The binder covered a mostly β-strand surface of HisH, a subunit of bacterial imidazole glycerol phosphate synthase. An exposed strand bearing tryptophan and isoleucine side chains ran through the site, bordered by neighbouring strands and polar loops. Nothing was tested at the bench, so the structures and all effects on binding are a model's predictions.

Target sequence: MEAGACLGEPRTFHDRTRRPHPPPFPSGGGPVSRRGIGIVDYGVGNHTSVWRTLYTLGYRCKVTSRPEELDAMDLLVLPGVGAFPAAMQAIHARGLATYLRAAAAADRPLLGICLGMQMLADSSTEYGETAGLGLIPGRVDAIGAGLWHIGWNAIEADPADPLLGRSANESFYFNHSYAVDCTPEFAVAHASLSRRFPVVTRRGRVVGVQFHPEKSQHAGRQLLTDIIGGLLHA

Starting minibinder, 71 residues: MITEEDLKELIEDLQKIIKKKPKAKLLIQYKENGKWSPAKPVKSKLPKELKKIKDEAEKSGKDFPLKVIIP

Computed backbone of the complex, before any changes:
Amino acid sequence: MEAGACLGEPRTFHDRTRRPHPPPFPSGGGPVSRRGIGIVDYGVGNHTSVWRTLYTLGYRCKVTSRPEELDAMDLLVLPGVGAFPAAMQAIHARGLATYLRAAAAADRPLLGICLGMQMLADSSTEYGETAGLGLIPGRVDAIGAGLWHIGWNAIEADPADPLLGRSANESFYFNHSYAVDCTPEFAVAHASLSRRFPVVTRRGRVVGVQFHPEKSQHAGRQLLTDIIGGLLHA
Amino acid sequence: MITEEDLKELIEDLQKIIKKKPKAKLLIQYKENGKWSPAKPVKSKLPKELKKIKDEAEKSGKDFPLKVIIP
């Protein structure tokens, strides 16, 4: 059990329900006063950067593979780098596929990042056909023959979208060679390279982002604030 | 804005691709004024070439999309 240091300052409350209790956690950040984010650990290594970014935004974060610890969290983050089959194998070996499907069925908020977004789909063709979590219908295929999308690229989203309005036409850091293809109802933002492809997907309280918001400067922090806040408030 | 530290991270990510494909002839394209550059080989001057592209991107905005082609 590992607790991160709380560096953020608590916000001033404007709510009529404000009580004569001490101010929000300036000195220690108890778990009750901050929303908890469980970062799913299936043995793949980019969770430190995700943890650091969410911590900077003021969330209480725990990196864990244990269902009982994830059950205590308000929102789950599924990160990922590397190959789709190896990641799905690691997810299955830890019982996390069953867990995440049950969490989604119970309407718990879930955010997939990069490979984590792809794992939300039905399948991927990376290194052969591999089943995903099946939480947002779609397939993952190569962007194009021998193509790798890397660098900062603009996304296209509806400025009126409740989660993405401030992020419409912002630029984010991409590093991938496979992309999700899903029906239009689940694709809420796109990017263009050799072809146009979804880069944010949503089904209810399950959201995937293809880019790395933790590497996307102010735009990434703004997007995480808006998506996580929107999913928690819903 | 893309910073020098951001460029360092991009270079590190590109170098991971090169390490996995040490015999491949990697080609790179970047977007400039709405158009993709001609494909150019990635050479030993990769950090210098990317710094030049970053300096031009700072003049025009925040986008720095790259297309890496593994023929």

At the start, binder residues F64, L66, V68 and I70 made backbone hydrogen bonds with target W152, I150, W148 and G146, respectively. The binder's first helix lay alongside, with L10, L14 and I17 against the target's hydrophobic side chains. Each design was compared with the parent, the best sequence up to that point. All changes were in the binder, and any residue numbered above 71 belongs to the target.

## Design 1: V68R and I70W

With V68R and I70W, predicted affinity fell sharply. V68, in the binder's second strand, and I70, in the loop after it, had paired with the backbones of W148 and G146. Neither replacement held a steady contact. The binder shifted, also losing the F64–W152 backbone bond and its contacts with S171 and L193. The larger side chains probably could not fit while the strands stayed paired.

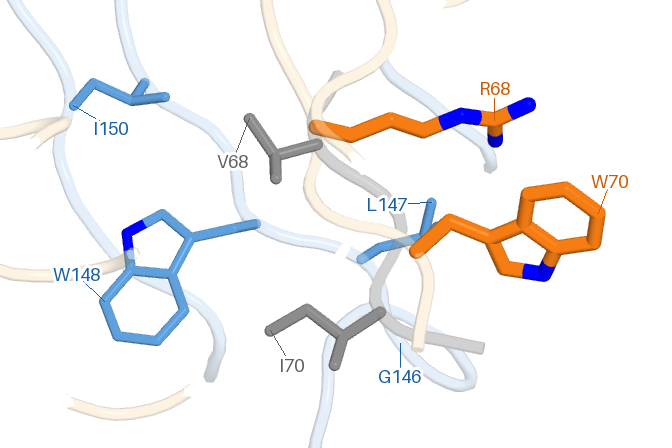
V68R and I70W near target G146, L147, W148 and I150, with old side chains gray, new ones orange and target residues blue. Each close-up shows one of several predicted models, with close polar atoms joined by dashes; the text counts only contacts that most of the models share.

## Design 2: K21F and K51E

K21F and K51E were predicted to improve binding. In the loop after the first helix, K21 had made no steady contact, whereas F21 packed against W148. Binder I70 also gained packing on G146. Position 51, in the second helix, stayed off the interface. Aromatic packing on the tryptophan was the likelier source of the gain, though neither change was tried alone. This design became the parent.

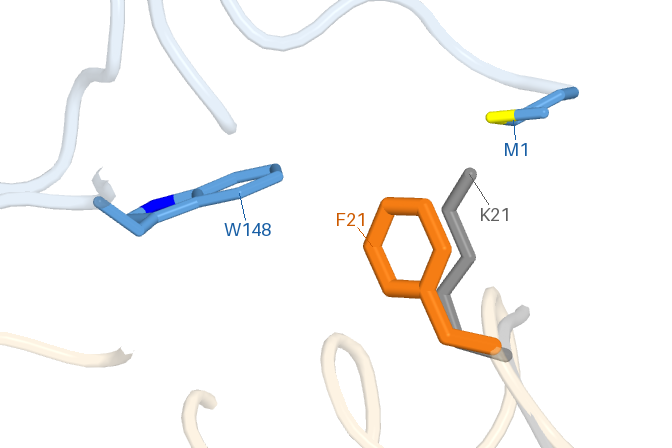
K21F near target M1 and W148, with the old binder laid onto the new pose.

## Design 3: L14E and F64N

The design carrying L14E and F64N was far less likely to bind, by the model. L14 had packed on I150 from the helix, and F64 had paired with W152 from the strand. No reliable binding arrangement emerged. Replacing both with polar residues may have weakened the binder's core as well as its hydrophobic face.

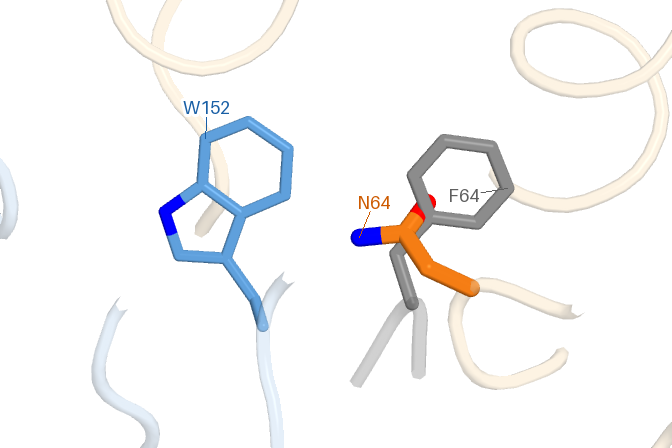
F64N beside target W152, with the variant laid onto the parent's pose.

## Design 4: E9I and L66F

Predicted binding was reduced by E9I and L66F. Binder E9, in the helix, had only grazed Y173 and K215, and I9 now packed on Y173. F66 kept the leucine's backbone bond and packing with I150. These contacts did not explain the loss, although the ring may have crowded the strand, or the acid near K215 may have been missed.

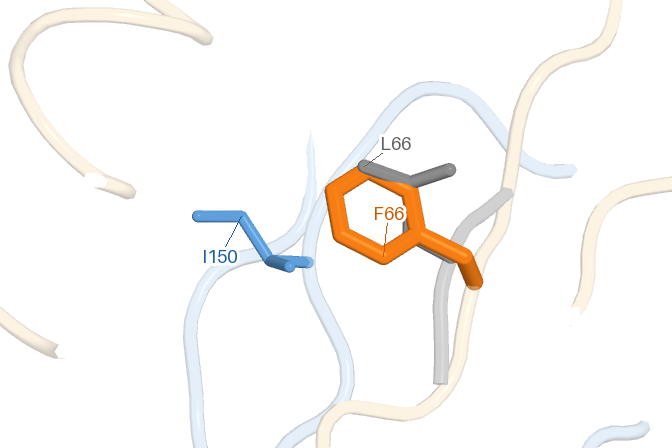
L66F beside target I150.

## Design 5: L14P and F64L

L14P with F64L was predicted to impair binding severely. The model could not place the binder with confidence, leaving no clear counterpart to the L14–I150 packing or F64–W152 pairing. Proline lacks the backbone NH that a helix needs, which made it the stronger suspect, but the milder F64L could not be cleared.

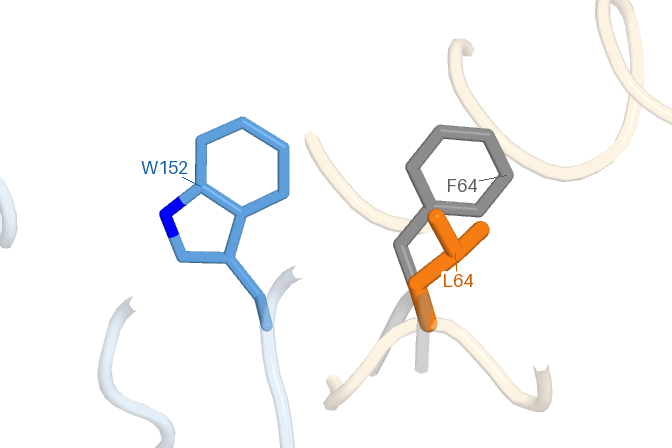
F64L beside target W152, with the variant laid onto the parent's pose.

## Design 6: E5D and V68P

The modelled interface deteriorated greatly with E5D and V68P. Helix position 5 had no steady target contact either way. P68 kept a backbone bond with W148 and added packing on W148 and I150, but the binder lost its K62–E170 salt bridge and I70–G146 packing. Proline's constrained backbone may have distorted the strand despite the added local contact.

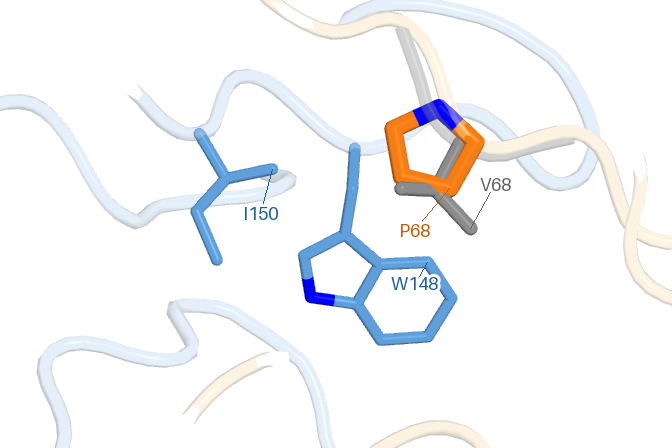
V68P near target W148 and I150.

## Design 7: I17V and K62E

I17V and K62E left predicted binding essentially unchanged. The smaller valine still packed on W148 from the helix. Reversing the charge at loop position 62 removed the salt bridge to E170, while binder K67 gained a hydrogen bond to S194. The bridge appeared dispensable, unless gains elsewhere masked its loss. The parent stayed the same.

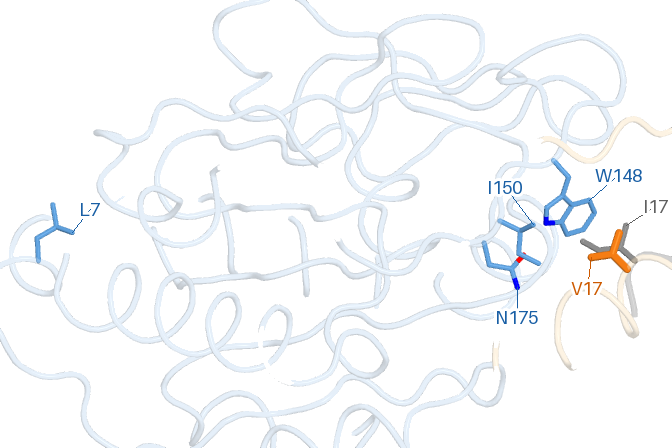
I17V near target L7, W148, I150 and N175.

## Design 8: K62Y and I70Y

After K62Y and I70Y, predicted affinity dropped steeply. Y62 gave up the E170 salt bridge and found no other partner. Y70 still packed on G146 but lost the backbone bond, and binder F21 came off W148. Since design 7 had tolerated losing the bridge, the bulky ring at position 70 was the more plausible cause, echoing design 1.

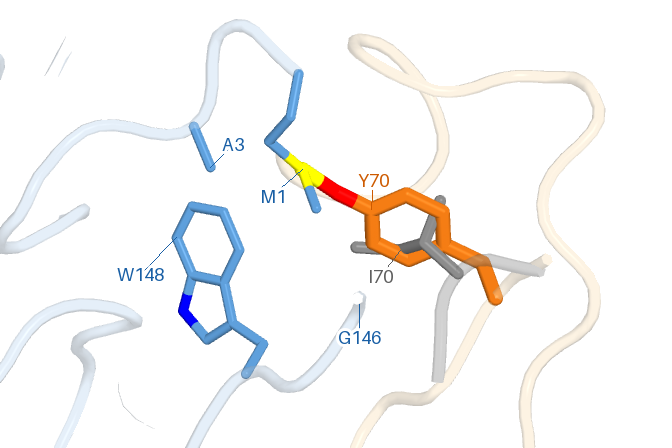
I70Y near target M1, A3, G146 and W148.

## Design 9: K43G and D63N

The modelled interface improved with K43G and D63N. Loop position 43 had no steady target contact before or after. In the loop preceding the pairing strand, N63 kept the aspartate's hydrogen bond to the A154 backbone but not the one to S171, which instead bonded to the backbone of binder K62. Removing a negative charge near E170 may have helped, as might a more flexible loop at 43. Both changes were carried into the new parent.

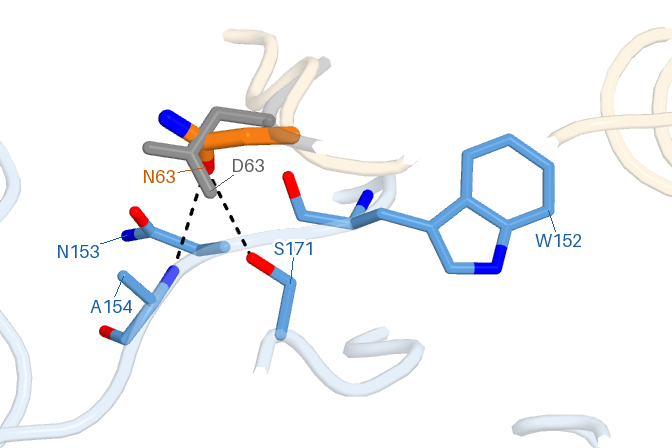
D63N near target W152, N153, A154 and S171.

## Design 10: E9R and L14R

E9R and L14R made the binder much less likely to bind, by the model. In this parent, binder E9 formed a salt bridge with K215. R9 packed on Y173 and K215 but replaced that attraction with a like charge. R14 scarcely reached I150, where leucine had packed, and the K62–S171 bond and I70–G146 packing disappeared. Either arginine could have been responsible.

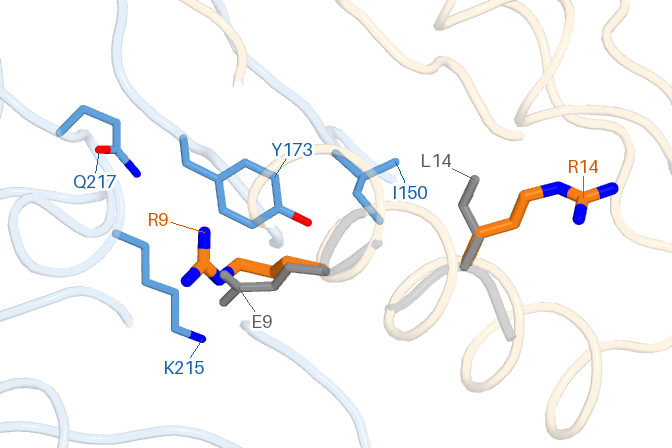
E9R and L14R near target I150, Y173, K215 and Q217.

## Design 11: D13E and F21K

Predicted binding was greatly reduced with D13E and F21K. D13 had hydrogen-bonded to Y173 from the helix, while the longer glutamate only brushed it and its neighbours. K21 abandoned W148 for glancing contact with target M1 and E2. The binder's E9–K215 bridge and I70–G146 packing were also lost. The result fitted a role for F21, though D13E may have shared the blame.

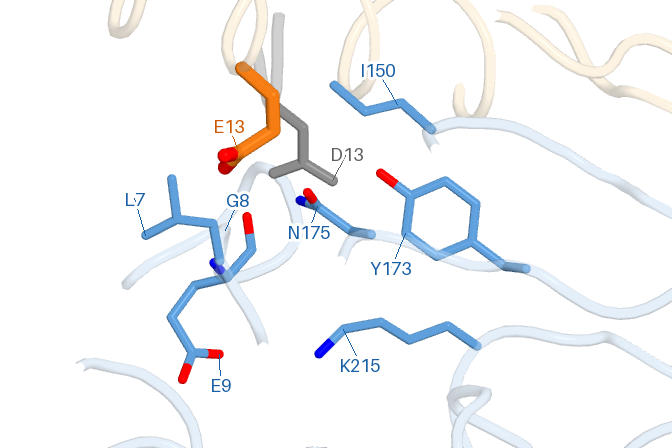
D13E near target L7, E9, I150, Y173, N175 and K215.

## Design 12: P65V and L66Y

Predicted affinity fell with P65V and L66Y, both in the pairing strand. V65 extended proline's packing on N153 to H149 and G151, and binder L10, K31 and W36 gained contacts too. Y66 kept the backbone bond with I150 but no longer packed against it. Together with design 4, this suggested that leucine suited position 66 better than an aromatic ring.

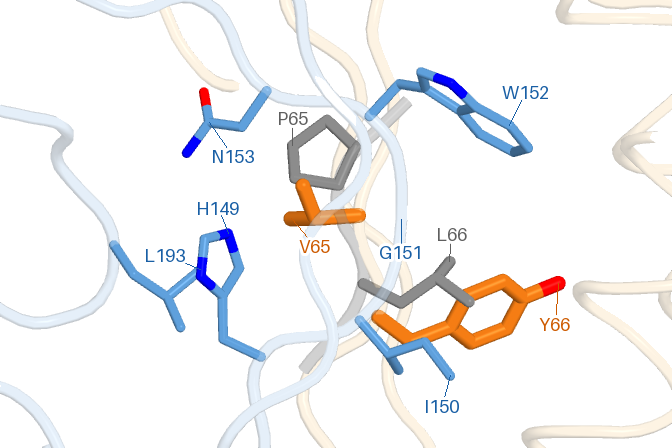
P65V and L66Y near target H149, I150, G151, W152 and N153.

## Design 13: I17S and I69Y

I17S and I69Y were predicted to impair binding heavily. S17 still touched W148, strand residue 69 went from marginal contact to packing on L147, and binder F21 gained contact with target A3. The contacts offered no clear explanation. Serine would cover the tryptophan less well than isoleucine or the tolerated valine, but the tyrosine could also have been at fault.

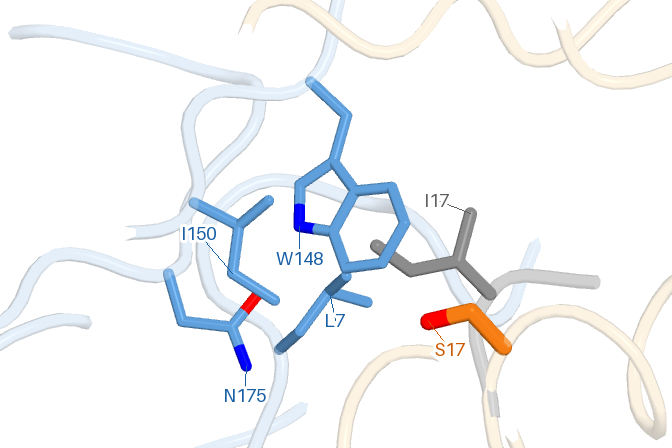
I17S near target L7, W148, I150 and N175.

## Design 14: D13F and V68S

With D13F and V68S, predicted affinity plunged, and no dependable placement of the binder was found. D13 had bonded to Y173, and V68 to the W148 backbone. A phenylalanine side chain cannot replace that polar bond, and serine is less hydrophobic and less strand-favoring than valine, so both changes were plausible causes.

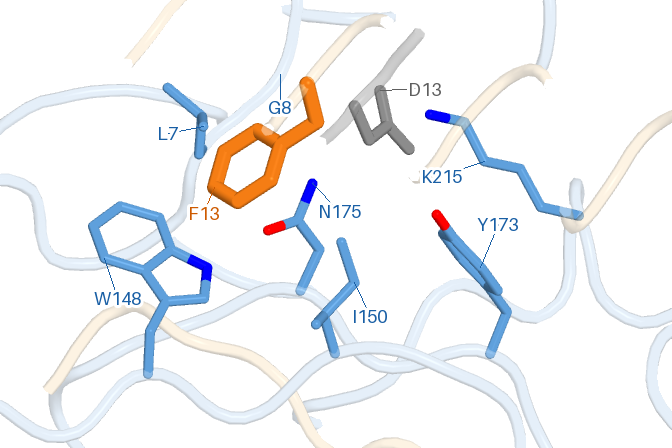
D13F near target W148, I150, Y173, N175 and K215, with the variant laid onto the parent's pose.

## Design 15: K16E and K67L

The modelled interface deteriorated badly with K16E and K67L. Helix position 16 made no steady contact in either form. K67 had lain against L147 and L193, but L67 only skimmed W148, H149 and I150. The binder also lost the K62–S171 and F64–W152 bonds and P65–N153 packing. Lysine's long, flexible chain may have helped seat the strand in a way branched leucine could not.

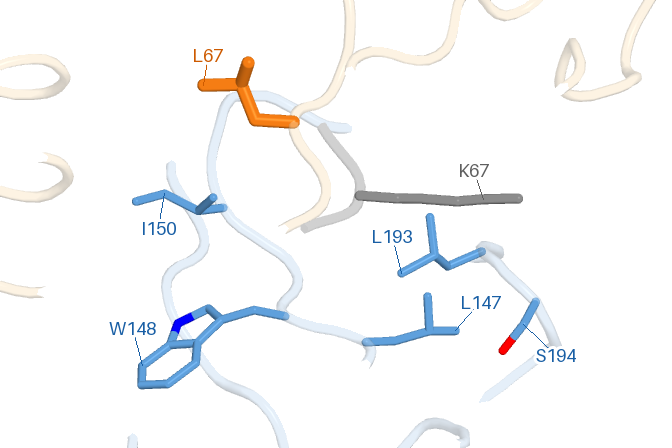
K67L near target L147, W148, I150, L193 and S194.

## Design 16: L10F and K62E

L10F and K62E were predicted to improve binding. L10 had packed on I150 and W152 from the helix, and the larger ring also reached G151 and Y173. E62 kept the backbone bond to S171, although its charge now sat close to the like-charged E170. As K62E had been part of a neutral design earlier, fuller packing by F10 was the likelier benefit. This became the parent.

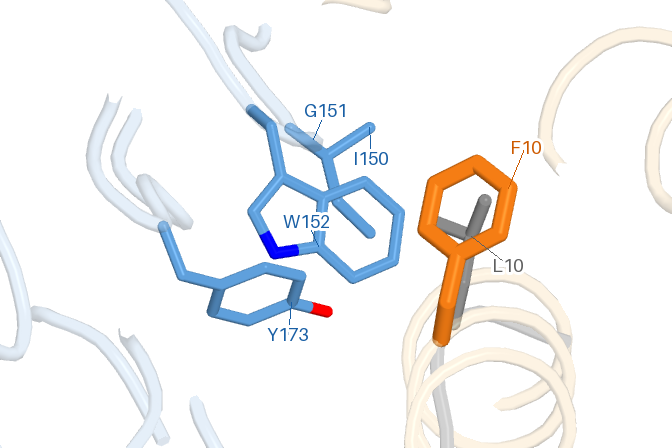
L10F near target I150, G151, W152 and Y173.

## Design 17: I2A and F21M

Predicted binding was strongly reduced by I2A and F21M. Near the binder's N-terminus, I2 had packed on W152, whereas A2 merely grazed Q217. M21 kept only faint contact with W148. The binder shifted, with L66 now pairing with W152, and lost its K20–W148, W36–L193 and E62–S171 contacts. Loosening the grip on both tryptophans probably let the strand slip out of register.

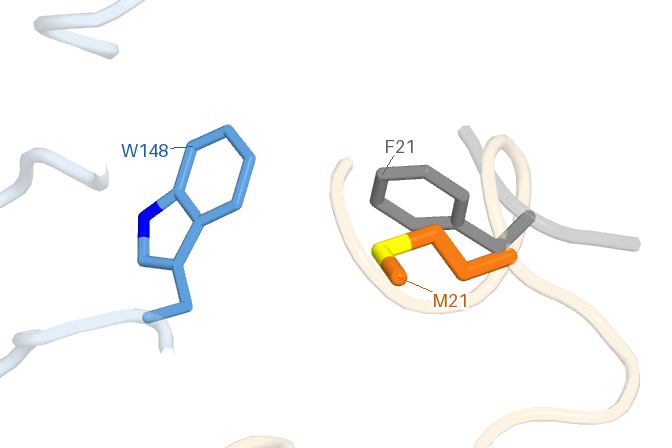
F21M beside target W148.

## The final design

Design 16 was the best overall, with a confidently modelled interface and predicted binding far better than at the start. It carried L10F, K21F, K43G, K51E, K62E and D63N.

Final sequence: MITEEDLKEFIEDLQKIIKKFPKAKLLIQYKENGKWSPAKPVGSKLPKELEKIKDEAEKSGENFPLKVIIP

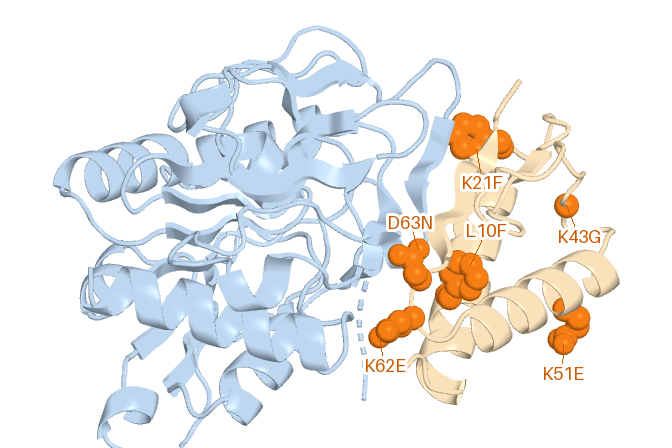
The final complex, with the target pale blue, the binder pale orange and side chains that differ from the start as orange spheres.

## What the predictions favor

The predictions favored a binder strand paired in register with target G146 through W152, using F64, L66, V68 and I70, with K67 lying across L147 and L193. Beside it, they favored hydrophobic cover: I2 on W152, an aromatic ring at 10 among I150, W152 and Y173, leucine at 14, isoleucine or valine at 17, and phenylalanine at 21 on W148. At the polar edge, the best design bonded D6 to Q217, D13 to Y173 and N63 to S171, and needed no salt bridge to E170.

Because changes came in pairs, individual preferences remained inferences. The predictions argued against aromatic rings at 66 or 70, charge or proline at 14, arginine, proline or serine at 68, and replacing D13, F21 or K67. Extra contacts alone did not raise predicted affinity, and the favored designs kept the strand pairing intact.